Mutations in a minibinder against a bacterial DinB-like protein

The site on this bacterial DinB-like domain-containing protein posed a problem of mixed chemistry. Leucines on a helix and prolines and phenylalanines on nearby strands and loops offered nonpolar surface, but lysines, arginines and glutamates lay close by. A binder had to cover the former while leaving the charges paired or in water.

Target sequence: MLPQKLKELWVGMEENRRITLTMVSGLSGSEFVSRKEGEWSIAEILEHLVLAETGTSKLIRKMLKENAGKLPAYPADDSVLTMRETARSLDRMTEAPEVAHPKGSYGKEEILRLAAQAREATRDSLTMLAGADPRSVEFPHPFFGSMNLYEWPRRIILEHERQHHPQIERILRDLGK

Starting binder, a helical protein of 73 residues: SKQEAYEELKDFVEENFKDPNAKAGGLAAAEYLLKKAESPEEIKKFLKKLKKLKKDDPDLAKKLFYSSASPNQ

Backbone model:
Amino acid sequence: MLPQKLKELWVGMEENRRITLTMVSGLSGSEFVSRKEGEWSIAEILEHLVLAETGTSKLIRKMLKENAGKLPAYPADDSVLTMRETARSLDRMTEAPEVAHPKGSYGKEEILRLAAQAREATRDSLTMLAGADPRSVEFPHPFFGSMNLYEWPRRIILEHERQHHPQIERILRDLGK
Amino acid sequence: SKQEAYEELKDFVEENFKDPNAKAGGLAAAEYLLKKAESPEEIKKFLKKLKKLKKDDPDLAKKLFYSSASPNQ
Repeated sequence: MLPQKLKELWVGMEENRRITLTMVSGLSGSEFVSRKEGEWSIAEILEHLVLAETGTSKLIRKMLKENAGKLPAYPADDSVLTMRETARSLDRMTEAPEVAHPKGSYGKEEILRLAAQAREATRDSLTMLAGADPRSVEFPHPFFGSMNLYEWPRRIILEHERQHHPQIERILRDLGK
Repeated sequence: SKQEAYEELKDFVEENFKDPNAKAGGLAAAEYLLKKAESPEEIKKFLKKLKKLKKDDPDLAKKLFYSSASPNQ
């Protein structure tokens, strides 16, 4: 059983995924991969989310394994686990750099399967994280600065999927949905 | 200086990431840090951690650069 703050992350991630799937599950396979020049398809957005989630869950496990036996226990009162705002968080919302385009190699069925697999790996990582104080290890992100092991999944998994919802909604409008 | 730290990061990305998408993401990250980092030390700290991650888990280092920002944000 996950402690309260990690359970909240999980529930939020699953709610954001439910919203995503509600928007896209009725699209045909050809609609999933359809894109305007210079834009991303639904499949490419999902691939991007899967890569971010997979990288974050692996980072959590790596940091925990490297520091096994050396970290303080998970806090008894985990209300202390919070999201710290940075100047770069605000810049990111208003000014984002160009980043690598995903490969775009997957159709609807495959990318949805990969998304589910990545989410199961995240659950495993959160289970491991319940054994140590997430504030005790940090790793730098080029856009958000140094983040601890509570902030990484909150920013790069939970909030990240939600931030793409307007982009998905625009694609749906372009498809007449 | 931030310019010197940026050049070191840029050179490391170009030399050590062969996947075109990871390279592009890493160069975008370097450009972002040149523009927005508060100090050269911030860029050097990121590079130090990136070098260690690349040595320890090259696939994860690559994934860091895949998953950066969306172009439609």

All structures and effects on binding were computed, with none measured in the laboratory. Each mutant was built on the best design so far, the incumbent, and compared with it. Residues belong to the binder unless identified as the target's.

1. F46Y, D56H and S68Y together were predicted to be very harmful. In helix 3, F46 had rested on target P140 and P142, and D56 had paired with target K62. In helix 4, S68 had met target F143. The mutant could not be placed reliably, so the cost of changing the charge could not be separated from that of either tyrosine.

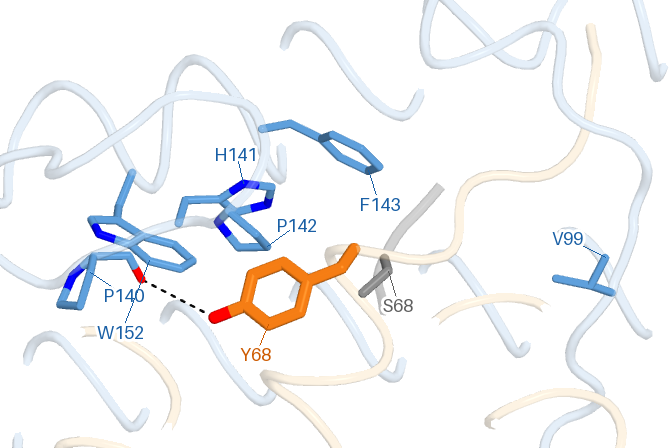
S68Y near target H141, P142 and F143, with the old side chain gray, the new one orange and target residues blue. Dashes in these pictures mark polar contacts in a single prediction; the text goes by what most predictions agree on, which may be fewer bonds.

2. S68F alone was predicted to be harmless, with no clear gain. Serine had reached only target F143, whereas phenylalanine spread across target H141, P142 and F143. The loop evidently had room for a ring, but the wider contact did not displace the starting design as incumbent.

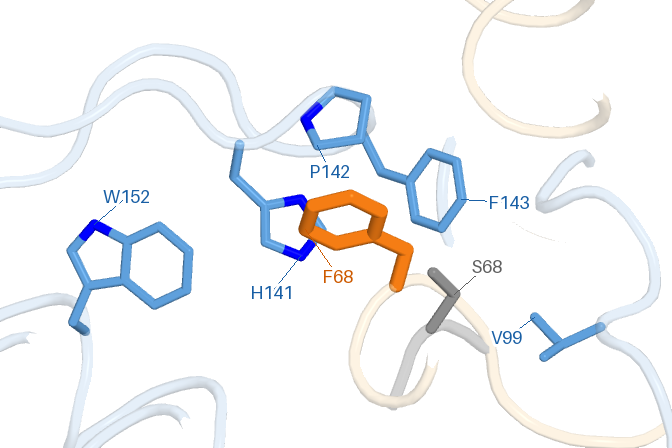
S68F beside target H141, P142 and F143.

3. K36Y, in helix 2, was predicted to be helpful. Lysine had formed salt bridges with target D91 and E95, while tyrosine only grazed target R88 and R92. Those contacts did not explain the gain, although removing a positive charge near the arginines may have contributed. This mutant became the incumbent.

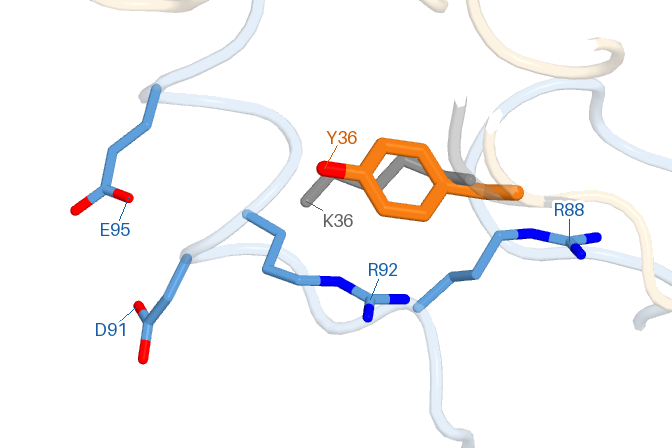
K36Y among target R88, D91, R92 and E95.

4. N21M, also in helix 2, had a harmful predicted effect. Asparagine had hydrogen-bonded to the backbone of target H101. Methionine instead lay against target W40, H48 and P102, and the binder shifted. The new nonpolar contacts may not have repaid the lost bond and the rearrangement, even with fresh hydrogen bonds from Y32 and Y36.

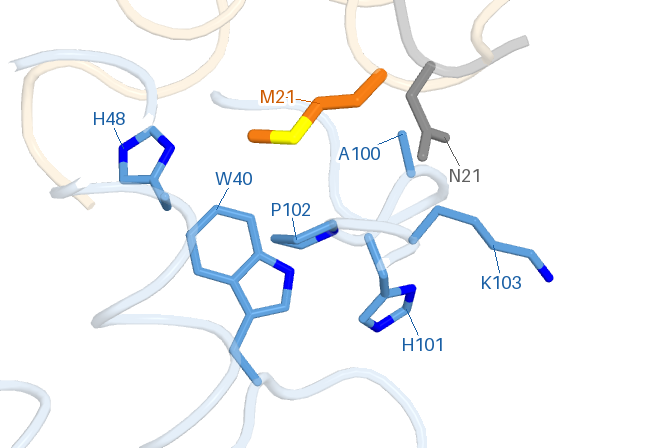
N21M with target W40, H48, H101 and P102.

5. Combining Y32Q, Y66M and S68Q was predicted to be harmless but no improvement, and the incumbent stayed. In helix 2, Q32 kept the tyrosine's contact with target F143 but lost target R88 and A96. In helix 4, M66 held target L51 while releasing target A100, and Q68 traded target F143 for contact with target P142 and a hydrogen bond to target H141. Gains and losses may have cancelled.

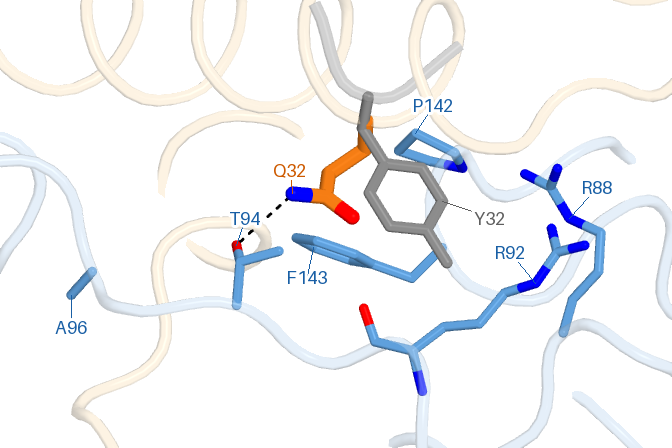
Y32Q near target R88, A96 and F143.

6. The mutant carrying Y32T, K54M and A69F was predicted to be harmful. The small threonine touched target A96 and P97 but gave up target R88 and F143. Loop residue 69, previously marginal, now reached target F143, while position 54 had no lasting contact in either form. The binder moved and broke the salt bridge between E42 and target R88, suggesting that a ring supplied from elsewhere did not simply replace Y32.

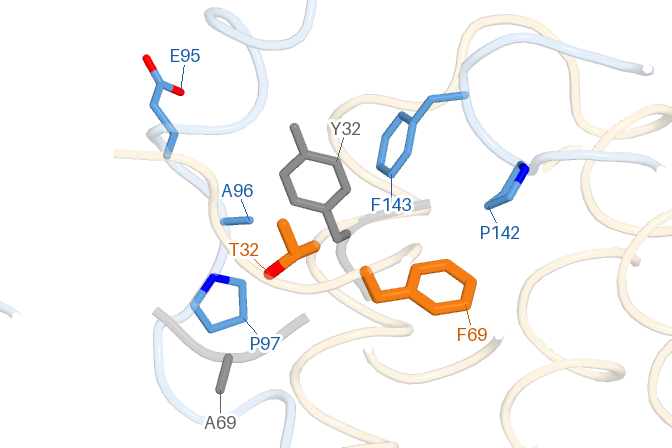
Y32T and A69F near target A96, P97 and F143, with the old binder overlaid on the new pose.

7. K49W, K63N and S70Y were jointly harmful in the prediction. In helix 3, tryptophan covered target F139 and P140, as lysine had. In helix 4, residue 63 left target T54 and G55 to hydrogen-bond with the backbone of target L51, and Y70 reached from its loop to target H48. As the binder shifted, A29 lost target P142 and F46 lost target P140, which may have outweighed the additions.

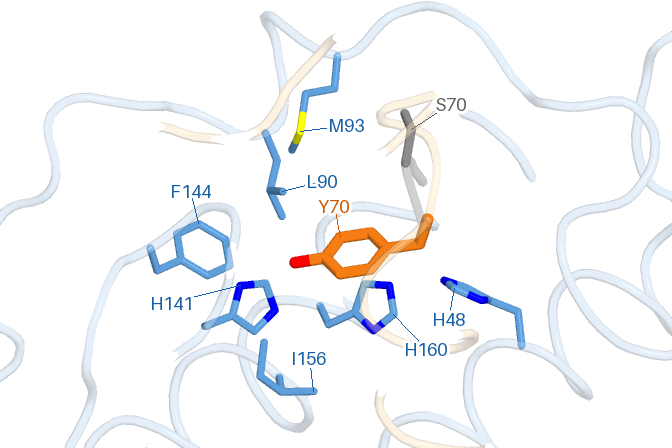
S70Y near target H48, M93 and H160.

8. Y66S was predicted to be harmful. Tyrosine had lain against target L51 and A100, but serine only skimmed target H48 and L51. The neighboring S67 also lost its hydrogen bond to target H141. Since methionine had been tolerated in mutant 5, position 66 seemed to need enough length to cover target L51, with the ring itself dispensable.

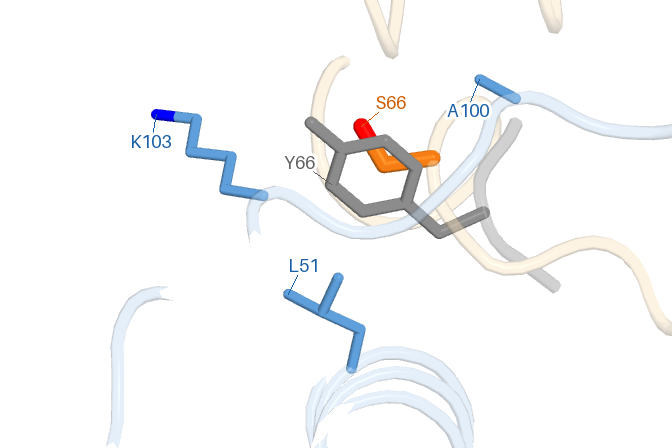
Y66S with target L51, A100 and K103.

9. For L53Y, in helix 3, the predicted effect was very harmful. Leucine had fitted against target K62 and F139. Tyrosine kept both and added target E66, but the binder moved and D56 lost its salt bridge to target K62. The larger, more rigid side chain probably could not fit without disturbing its neighbors.

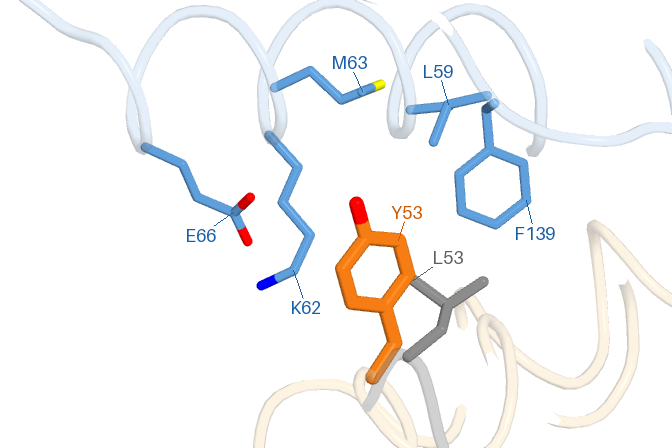
L53Y beside target K62, E66 and F139.

10. K63L, S67Y and N72L were predicted to be very harmful as a set. K63 had lain along target T54 and G55, S67 had sat against target A52 while hydrogen-bonding to target H141, and loop residue N72 had been peripheral. Crowding by tyrosine at the small serine's site was a plausible cause, but no dependable complex emerged to show it.

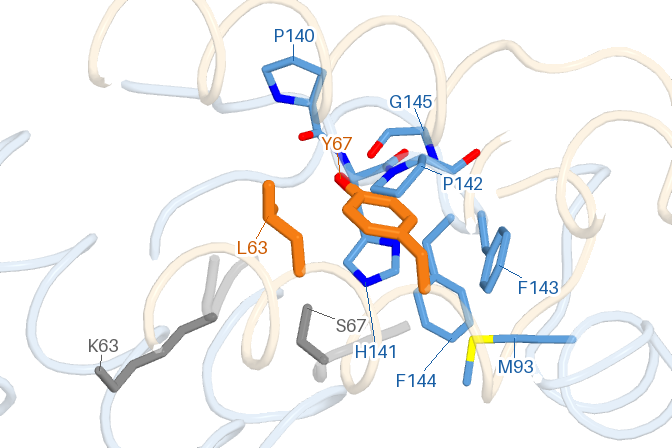
S67Y and K63L overlaid on the earlier pose, with target H141, P142 and F143.

11. The single mutation L64Q was predicted to be very harmful. From helix 4, leucine had contacted the aromatic target residues F139 and W152. The mutant had no trustworthy placement, perhaps because a polar amide would have to shed water against a surface offering little hydrogen bonding in return.

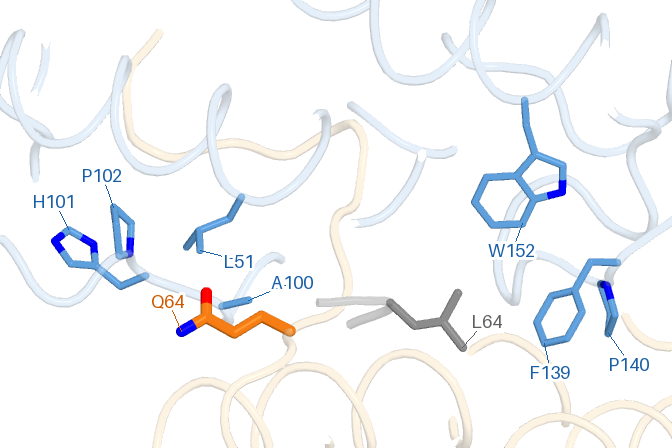
L64Q overlaid on the earlier pose, with target L51, F139 and W152.

12. Together, D56K, F65V and P71K had a very harmful predicted effect. Reversing the charge at position 56 removed the salt bridge to target K62, and K52 also lost its pairing with target E66. Valine dropped the faint contact of F65 with target A100, while loop position 71 made no steady contact before or after. The charge reversal was a natural suspect, but it was not tested alone.

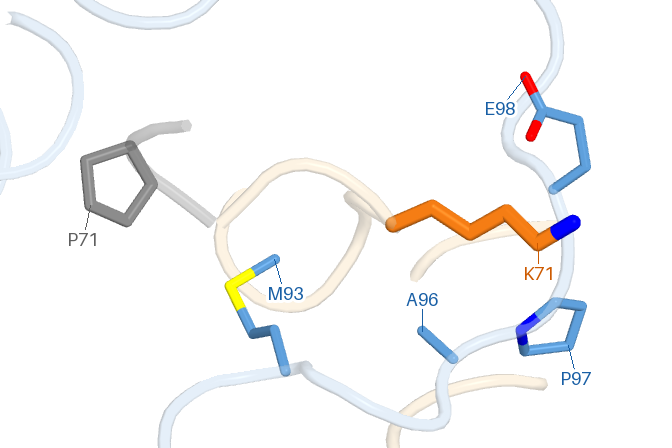
P71K near target M93, P97 and E98, with the old binder overlaid on the new pose.

13. D19R, E42Q and L53K were predicted to be very harmful in combination. Loop residue D19 had paired with target K103, E42 in helix 3 had paired with target R88, and L53 had rested on target K62 and F139. No reliable arrangement was found. Each mutation made the binder more positive near a basic target residue, so poorer charge matching was a reasonable inference.

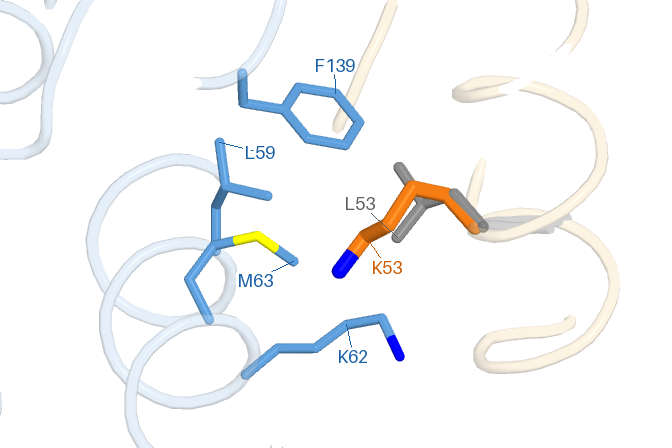
L53K overlaid on the earlier pose, with target L59, K62 and F139.

14. F65H, in helix 4, was predicted to be very harmful. Phenylalanine had only brushed target A100, yet the mutant could not be docked with confidence. The interface contacts did not account for this. The nonpolar ring may have supported the binder's own fold in a way that histidine could not.

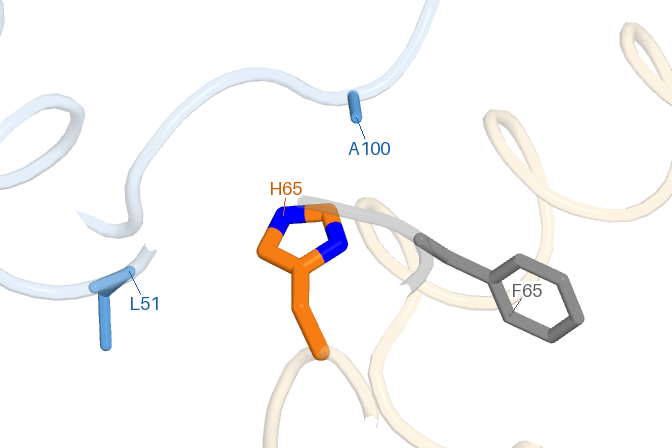
F65H overlaid on the earlier pose, with target L51 and A100.

15. K63I, Y66R and S68F, all in helix 4, were together predicted to be helpful. Isoleucine kept target T54 and exchanged target G55 for target L51 and K58. Arginine retained target L51, presumably through its hydrocarbon stem, and F68 covered target H141, P142 and F143. The binder shifted, bringing A28 onto target V99 and E31 onto target P97, while N21 lost its hydrogen bond and D57 its salt bridge to target K58. S68F had been neutral in mutant 2, so the gain may have depended on its partners. All three were carried forward in the new incumbent.

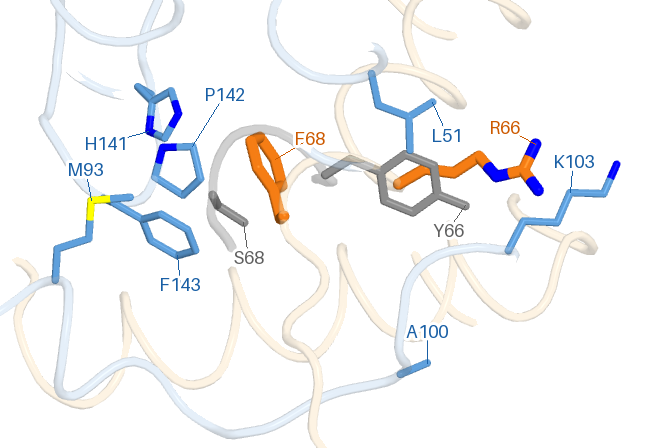
S68F and Y66R with target L51, H141, P142 and F143.

16. A37L, L60I and I63M were very harmful by prediction. Loop residue 37, once barely within reach of target R88, now met target P142 and F143. In helix 4, however, residue 60 lost target G55 and L59, and residue 63 gave up target L51 and K58 for target G55. The bridge from E42 to target R88 also broke. All three positions stayed nonpolar, which suggested that size and shape mattered.

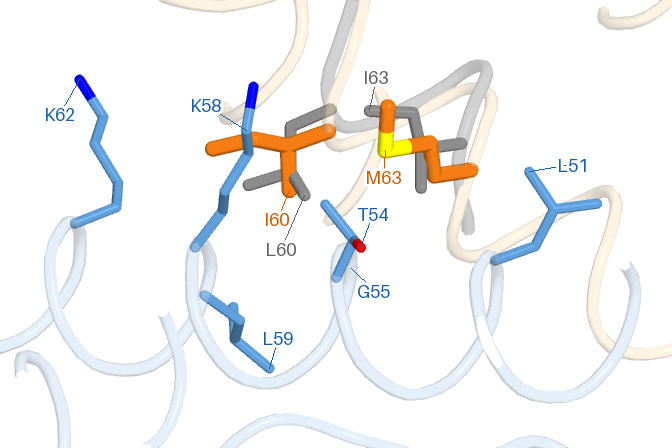
L60I and I63M along target L51, G55, K58 and L59.

17. The combination of I63L, F68S and N72S was predicted to be very harmful. I63 had contacted target L51, T54 and K58, F68 had covered target H141 through F143, and N72 had touched target E98. Disturbing the helix and loop patches at once may have been too costly, but without a credible complex no single mutation could be blamed.

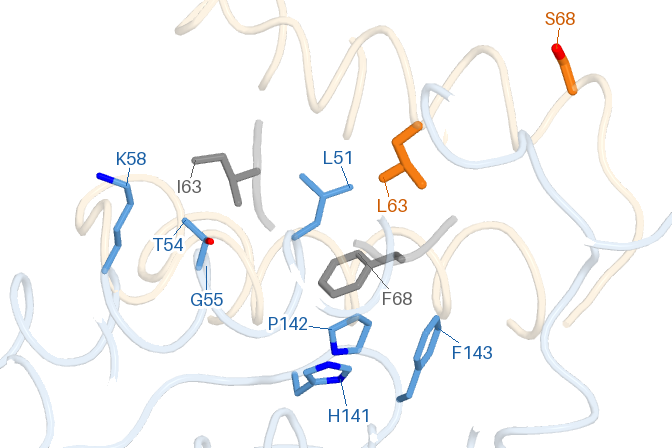
I63L and F68S overlaid on the earlier pose, with target L51, T54, P142 and F143.

18. K52M, F68Y and S70A were predicted to be very harmful. Methionine removed the helix 3 charge that had paired with target E66, and alanine removed a hydroxyl lying loosely near target W40 and P97 through A100. Tyrosine added a hydroxyl to the ring facing target H141 through F143. As in mutant 1, no convincing placement emerged. That hinted that Y68 fitted poorly, though both mutants carried other changes.

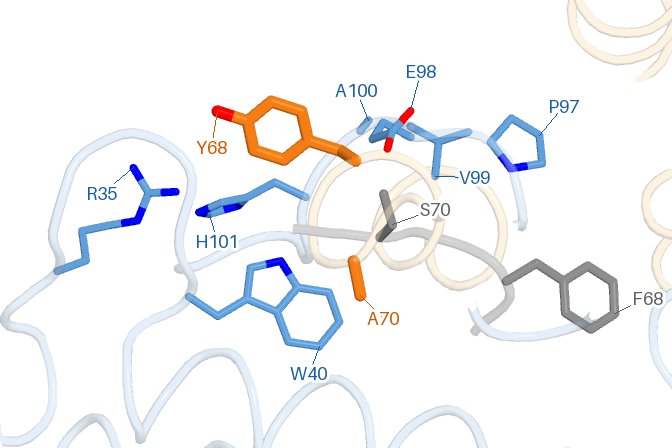
S70A and F68Y overlaid on the earlier pose, with target W40, P97, E98 and V99.

The best design overall was mutant 15, which carried K36Y, K63I, Y66R and S68F. It was predicted to bind far better than the start, with a confidently modelled interface.

Final sequence: SKQEAYEELKDFVEENFKDPNAKAGGLAAAEYLLKYAESPEEIKKFLKKLKKLKKDDPDLAKILFRSFASPNQ

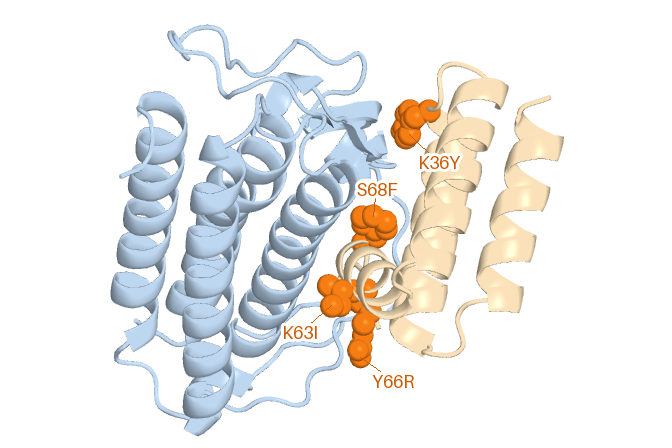
The final complex, with the target pale blue, the binder pale orange and side chains that differ from the start as orange spheres.

The predictions favored a binder that covered two largely nonpolar patches. On the target helix running through L51 and L59, they favored aliphatic L60 and I63, nonpolar L64, a long side chain at 66 and probably a small one at 67. Over target F139 through F143, the best design placed aromatic Y32, F46 and F68, along with L33 and a compact L53. Around these patches, tyrosine was preferred to lysine at 36, while E42, D56 and K52 supplied opposite charges for target R88, K62 and E66. Support for those charges, and for the choices at 60, 63 and 67, came only from combined mutations.

The clearest things to avoid in the predictions were tyrosine at 53, glutamine at 64 and histidine at 65, followed by serine at 66 and methionine at 21. Tyrosine at 68 and added positive charge opposite the target's basic residues remained suspect, though neither was tested alone.